Redesigning a minibinder for a cupin domain-containing protein

The target is a cupin domain-containing protein from Methanomicrobia: MVDLIDHFDIQGRIEYDENAPVKHDLLKTEWFNAVLVCLEAGQEIPPHPEPYAVLFIVLDGEGTITVGIERYDVTPTHVIFAPQGSVRGIAPRTRMSILGIQQPH

The minibinder starts from this sequence: NEEEDEEEEEEIMRIIAYLVRRVLYLLRRLSRVQRKISEGESEEDEEEAERIIRRLERLVRLLFYYFERLAERRRRRRQQ

The two are predicted to dock like this:
Amino acid sequence: MVDLIDHFDIQGRIEYDENAPVKHDLLKTEWFNAVLVCLEAGQEIPPHPEPYAVLFIVLDGEGTITVGIERYDVTPTHVIFAPQGSVRGIAPRTRMSILGIQQPH
Amino acid sequence: NEEEDEEEEEEIMRIIAYLVRRVLYLLRRLSRVQRKISEGESEEDEEEAERIIRRLERLVRLLFYYFERLAERRRRRRQQ
Repeated sequence: MVDLIDHFDIQGRIEYDENAPVKHDLLKTEWFNAVLVCLEAGQEIPPHPEPYAVLFIVLDGEGTITVGIERYDVTPTHVIFAPQGSVRGIAPRTRMSILGIQQPH
Repeated sequence: NEEEDEEEEEEIMRIIAYLVRRVLYLLRRLSRVQRKISEGESEEDEEEAERIIRRLERLVRLLFYYFERLAERRRRRRQQ
């Protein structure tokens, strides 16, 4: 388990919206993308397939991350890997912020 | 054997933990440099940002590699 600091430097970009998850593209490169995903409690991203692999790094909050048929209860500083082509989803139990490190697409 | 497999998996997990910490550290540095650029552009800050991004690219490629190794080892154990 990797210990995450609550005062992560990208903290100023964390933003929540009552109506929908908030996504910020922090970085897009030839080799990877970094996306910050901010979810209020109950704002699910339903399980869905994507062609790219992604690493979910939980920065704050608690909930469940789905990969394929597996469900992972996650807290900071859990890291969940979703392989290329896999189904993945996020179900926040509390307000959550998650850093997604994605293969380029 | 079972003991060697556990030791190798533990080593991979330690490498992953280290790489994650490095990625998070570099993203923090990059955020600070990007803020400085937005406040008043300088060539030095832009060059620093580029260096950080190149390091991040290398670390992220290693992270995907090691996670794929864990997945492969898990598949092999299920087949045995």

Every structure and effect on binding described here is computed, with none measured in an experiment.

Do R32L and R61N make this binder stickier? R32, on its first helix, forms a salt bridge with the target's D9, and R61, on its second, lies against the target's W31. No, the prediction is about equally sticky, so the starting design stays. Neither new residue holds a steady contact, which suggests that the old interactions contribute little.

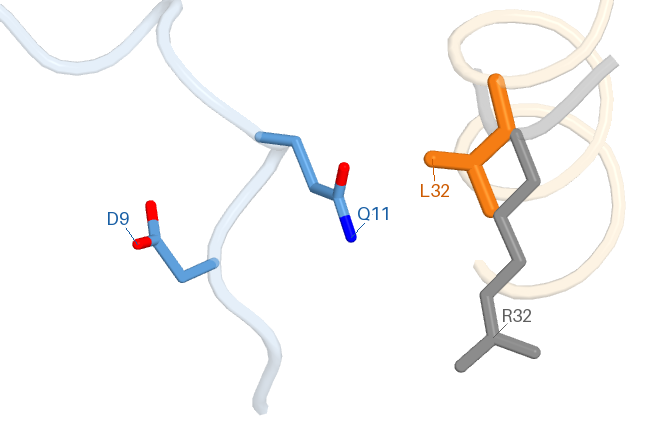
R32L near the target's D9 and Q11, with the old side chain gray, the new one orange and target residues blue. These views use one predicted model apiece and draw its polar contacts as dashes; the text follows the consensus of the predictions, so the two can differ.

Would you keep a variant with R35K and F67G, or drop it? R35 grazes the target's D9, while F67, on the second helix, rests on its L55, V79 and F81. Keep it; predicted binding improves greatly, making this the best design so far. K35 brushes the target's Q11 and G67 only skims its F81, but the binder's V20 now reaches target I57, and its R78 forms a salt bridge with target E70. Removing the ring may let the helices settle differently, though neither replacement is tested alone.

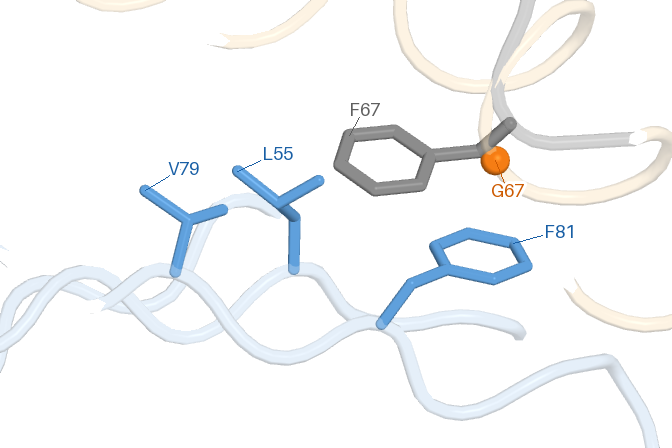
F67G beside the target's L55, V79 and F81.

True or false: Q34K, G40N and V60A would cost the binder some binding. Q34 grazes the target's L27, G40 sits in a loop away from contact, and V60, on the second helix, meets the target's F32 and I101. True, predicted binding falls, and the variant is dropped. K34 and N40 add little. A60 loses I101, and the binder's F64 shifts from the target's A53 and F81 toward F32, so looser packing may be responsible.

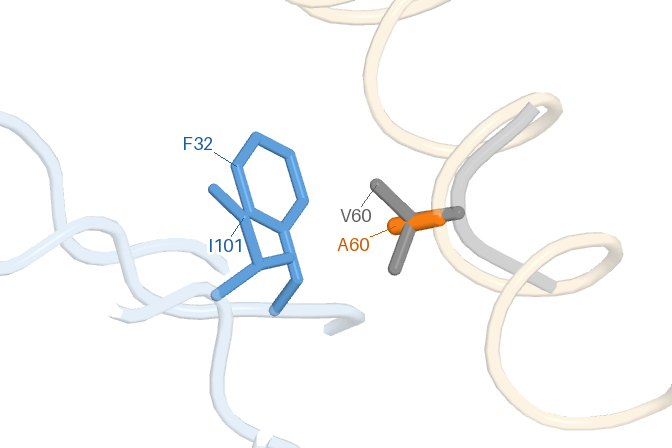
V60A beside the target's F32 and I101.

Hypothetically, would L56R, V60L and A71H make binding worse or better? All lie on the second helix, with L56 on the target's F32, V60 on F32 and I101, and A71 on F81. Far worse, in the prediction. The binder cannot be placed reliably, so there are no new contacts to read. Adding charge and bulk against hydrophobic side chains is a plausible cause.

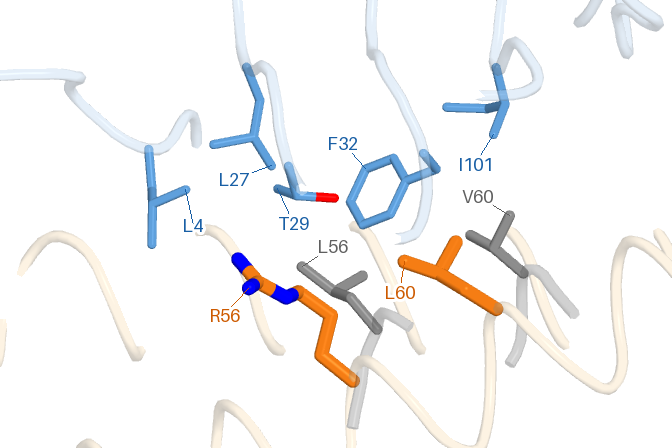
L56R and V60L near the target's L27, T29, F32 and I101.

I need a binder at least as good as the best design so far. Does one with V60L and F64Y clear that bar? V60 touches the target's F32 and I101, and F64 nestles among its A53, F81, I101, Q102 and Q103. No, it is predicted to fall far short, again without a trustworthy binding position. Leucine may crowd the site, or tyrosine's hydroxyl may be buried without a partner.

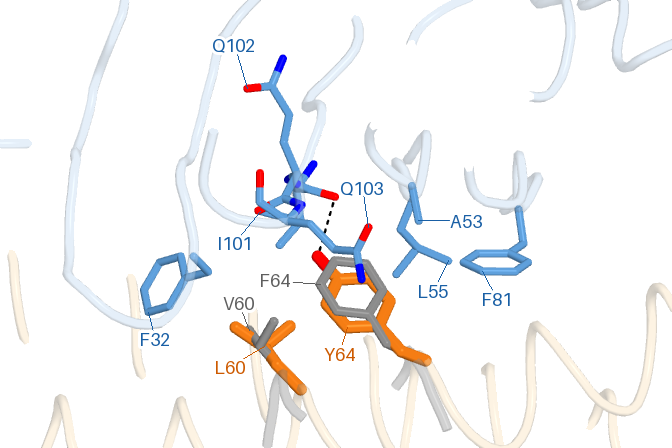
V60L and F64Y among the target's F32, A53, F81, I101 and Q103.

Do S31G, V60A and R61M make the binder stickier? S31 hydrogen-bonds to the target's Q11, V60 contacts its F32 and I101, and R61 leans on its W31. Yes, it is predicted to be stickier, and all three replacements join the best design so far. G31 gives up the hydrogen bonding, A60 keeps F32 and M61 keeps W31. The binder's I53, E57 and F64 pick up the target's L27, T29 and F32, respectively. Methionine may suit tryptophan's ring as a flexible, uncharged partner. Since V60A also appears in an earlier loss, its value seems to depend on the replacements around it.

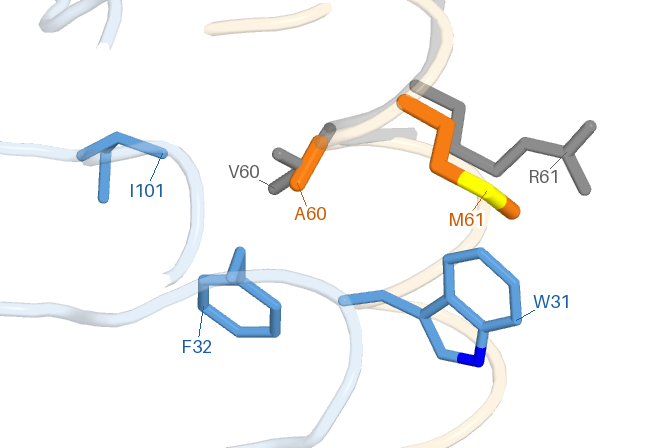
V60A and R61M beside the target's W31, F32 and I101.

Would you keep or drop a variant with V20I, L27F and R78S? On the first helix, V20 meets the target's I57 and V79, and the binder's L27 meets its I10 and L99. R78 now only brushes target E70. Drop it; predicted binding suffers badly. I20 adds the target's L55, F27 trades I10 for the target's L27, A34 and I101, and S78 loses touch. The larger side chains reach farther, but may wedge the helix out of its preferred position.

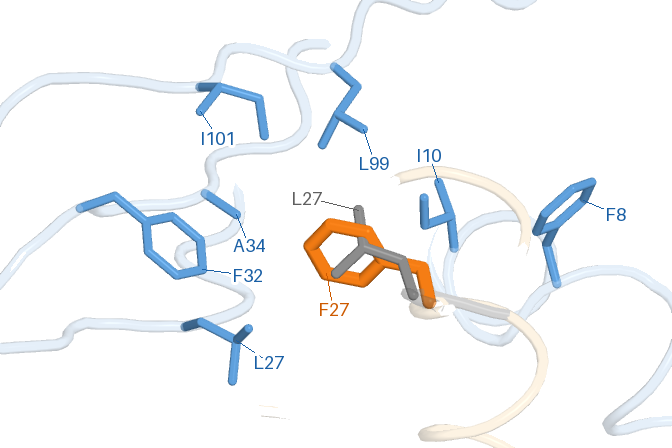
L27F among the target's I10, L27, A34, L99 and I101.

True or false: E57K, M61H and R74K would cost some binding. E57 lies along the target's T29, W31 and F32, M61 touches W31, and R74 grazes target Y72. True, and the predicted loss is large. K57 retains only W31, while H61 and K74 hold no steady contact. The second helix probably loses much of its hold on this aromatic loop.

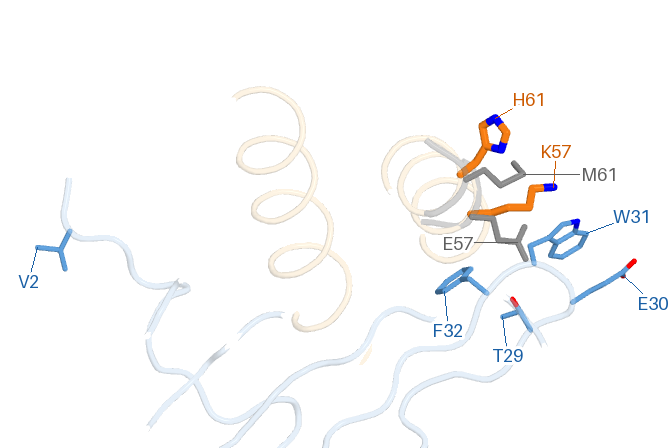
E57K and M61H beside the target's T29, E30, W31 and F32.

Would L27I, E50N and E57K make binding worse or better? The binder's L27 sits against the target's I10 and L99, E50 has no steady partner, and E57 touches the target's T29, W31 and F32. The model says far worse. I27 keeps its partners and adds the target's F8, N50 remains free, and K57 loses T29. The charge reversal at 57 is shared with the previous round, making it a suspect, although isoleucine's branching could also fit poorly.

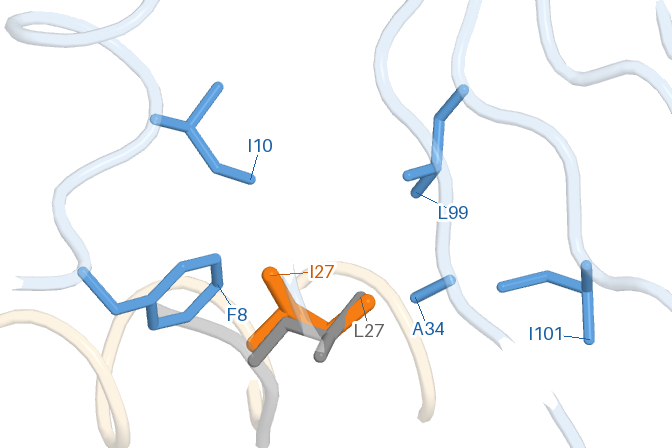
L27I near the target's F8, I10 and L99.

Does a variant with V23Y, L56Y and E68Y at least match the best design so far? V23 skims the target's I101 and L56 rests on its F32. E68 lies against the target's F81 and P83 and hydrogen-bonds to the backbone of Q84. No, it falls far short in the prediction, with no dependable bound arrangement. The tyrosines may need more room than exists, and replacing E68 probably sacrifices its hydrogen bond.

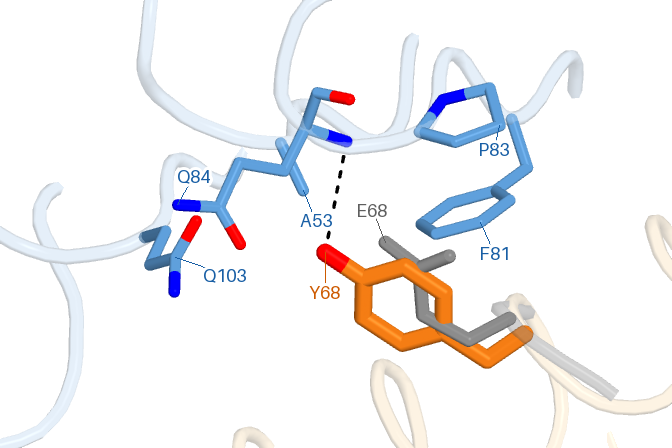
E68Y near the target's F81, P83 and Q84.

Do L27F and A60I make the binder stickier? Its L27 contacts the target's I10 and L99, and A60 contacts target F32. No, it is predicted to be much less sticky. F27 adds the target's F8, A34 and I101, and I60 also reaches I101. Meanwhile, the binder's E57 loses target T29, F64 swings from target F32 toward A53, L55 and F81, and E68 loses its hydrogen bond. The extra bulk seems to disturb packing elsewhere.

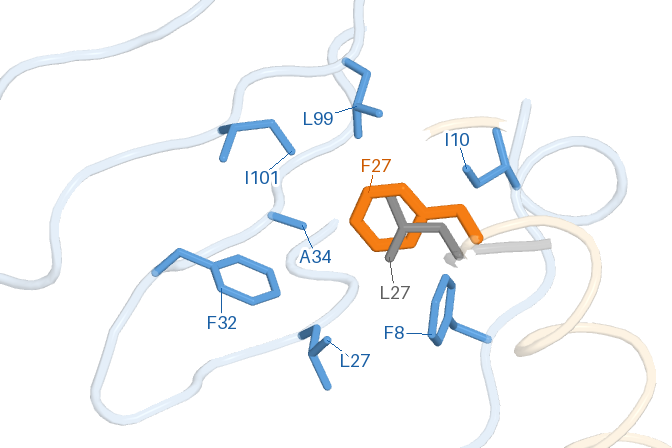
L27F among the target's F8, I10, A34, L99 and I101.

Would you keep or drop G31S, K35R and A60V, which restore starting residues? G31 and K35 lightly touch the target's F8 and H7, respectively, and A60 meets its F32. Drop them; predicted binding suffers. S31 contacts the target's Q11, R35 has no steady partner, and V60 regains target I101. However, E57 loses target T29 and F64 leaves F32. M61 is still present, so it apparently does not account for the earlier gains by itself.

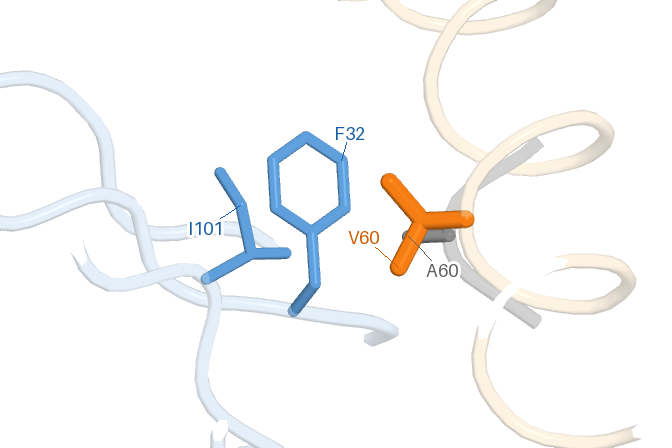
A60V beside the target's F32 and I101.

True or false: I53V and R75Y would cost some binding. Both are on the second helix, where I53 touches the target's L27 and R75 grazes its P83. False; predicted binding is retained, and the best design so far stays as it is. V53 still reaches L27, suggesting that a shorter hydrophobic side chain suffices, while Y75 makes no steady contact.

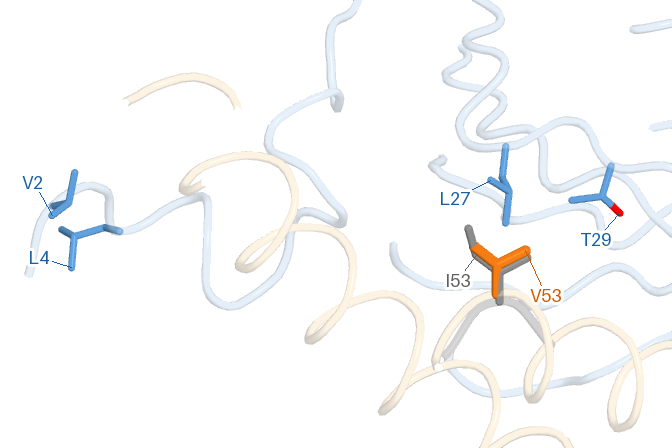
I53V near the target's L4, L27 and T29.

Hypothetically, would L24Y, E50K and A60I make binding worse or better? L24 skims the target's I57, L59 and L99, E50 has no steady partner, and A60 touches target F32. Far worse, by prediction. Y24 presses on the target's I10 and L99, K50 stays free, and I60 adds target I101. The binder's I53, E57 and F64 lose the target's L27, T29 and F32, respectively, hinting again that added bulk displaces the second helix.

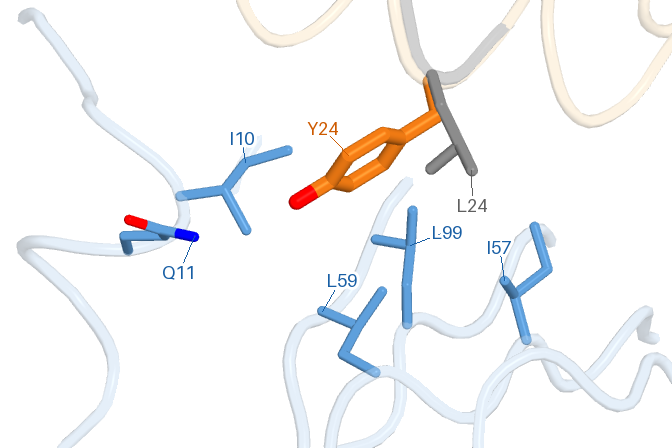
L24Y near the target's I10, I57, L59 and L99.

I still need a binder as good as the best design so far. Do L56R, A60R and R78P deliver one? L56 and A60 both rest on the target's F32, and R78 brushes its E70. No, predicted binding falls far short, and no reliable complex emerges. Long, charged arginines are probably poor partners for this snug hydrophobic site, and proline may disrupt the end of the helix.

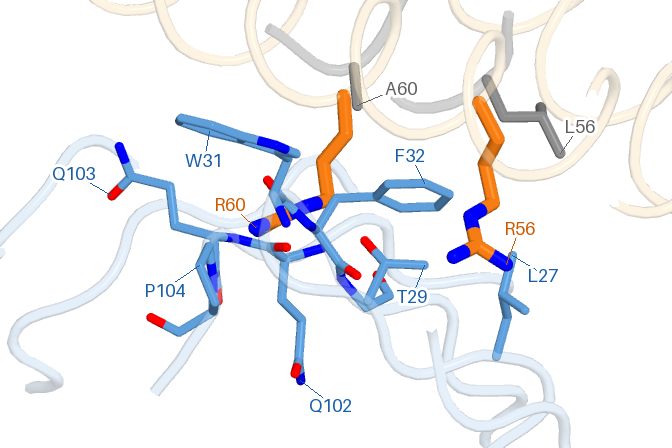
L56R and A60R near the target's T29, W31 and F32, with the variant overlaid on the earlier design's pose.

Do L30Y and G31V make the binder stickier? On the first helix, L30 contacts the target's L27 and G31 grazes its F8. No, it is predicted to be about equally sticky, so neither is carried forward. Y30 keeps the target's L27, and V31 brushes its D9, I10 and R13. The binder's L27 gains target A34 while E57 loses T29. This part of the helix appears to have room for larger residues.

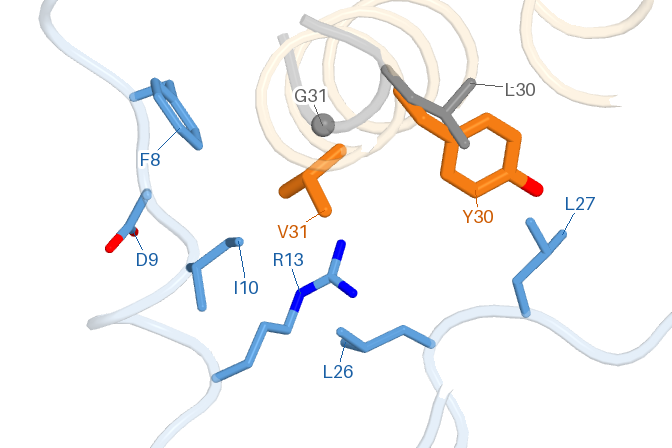
L30Y and G31V near the target's D9, I10, R13 and L27.

Would you keep or drop Q34K and G40N on their own? Q34 now skims the target's F8, and the loop residue G40 has no steady contact. Either way; predicted binding hardly shifts, and the best design so far stands. K34 brushes the target's Q11, L26 and L27, while N40 remains free. This points to V60A as the cost in the third round, although the surrounding binder has since changed.

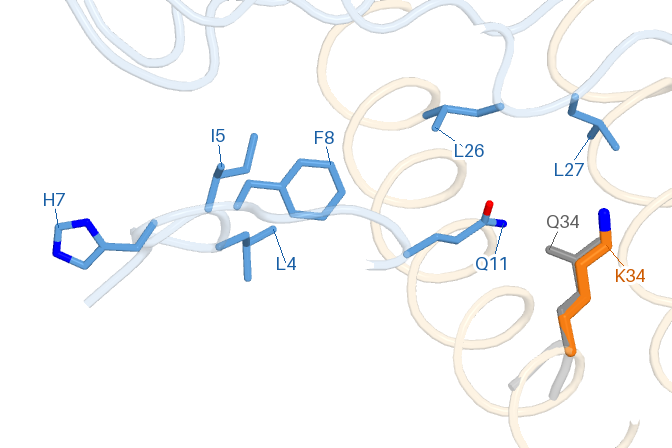
Q34K near the target's F8, Q11, L26 and L27.

The best design overall comes from the sixth round. It carries S31G, R35K, V60A, R61M and F67G, has a confidently modelled interface, and is predicted to bind far better than the start.

Its sequence is: NEEEDEEEEEEIMRIIAYLVRRVLYLLRRLGRVQKKISEGESEEDEEEAERIIRRLERLAMLLFYYGERLAERRRRRRQQ

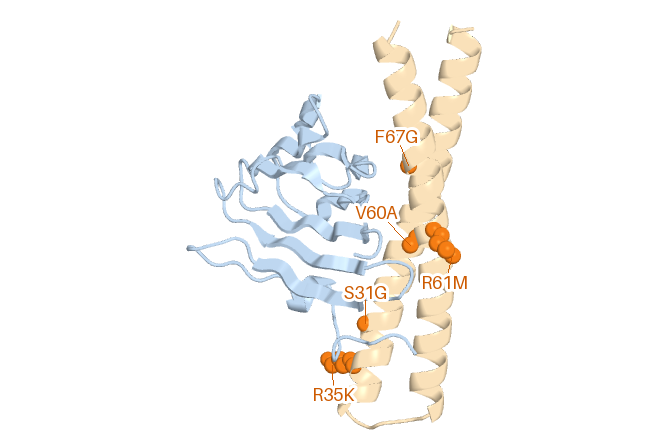
The final complex, with the target pale blue, the binder pale orange and side chains that differ from the start as orange spheres.

For this target, the predictions favor closely fitted hydrophobic side chains over added bulk. On the binder's first helix, that means V20 against the target's I57 and V79, and leucine at 27 against its I10 and L99. The binder's positions 30 and 53 cover the target's L27 and allow some variation in size.

On the second helix, the favored arrangement puts L56, a small A60 and F64 around the target's F32, with F64 also reaching I101, Q102 and Q103. Glutamate at 57 and methionine at 61 meet the target's W31, and L63 meets its L55. Glycine occupies 67, while E68 and A71 sit by the target's P83, with E68 hydrogen-bonding to the backbone of Q84.

The predictions argue against phenylalanine at binder position 27, arginine or tyrosine at 56, lysine at 57 and anything larger than valine at 60. Each was tried only alongside other replacements, so these are cautions drawn from patterns.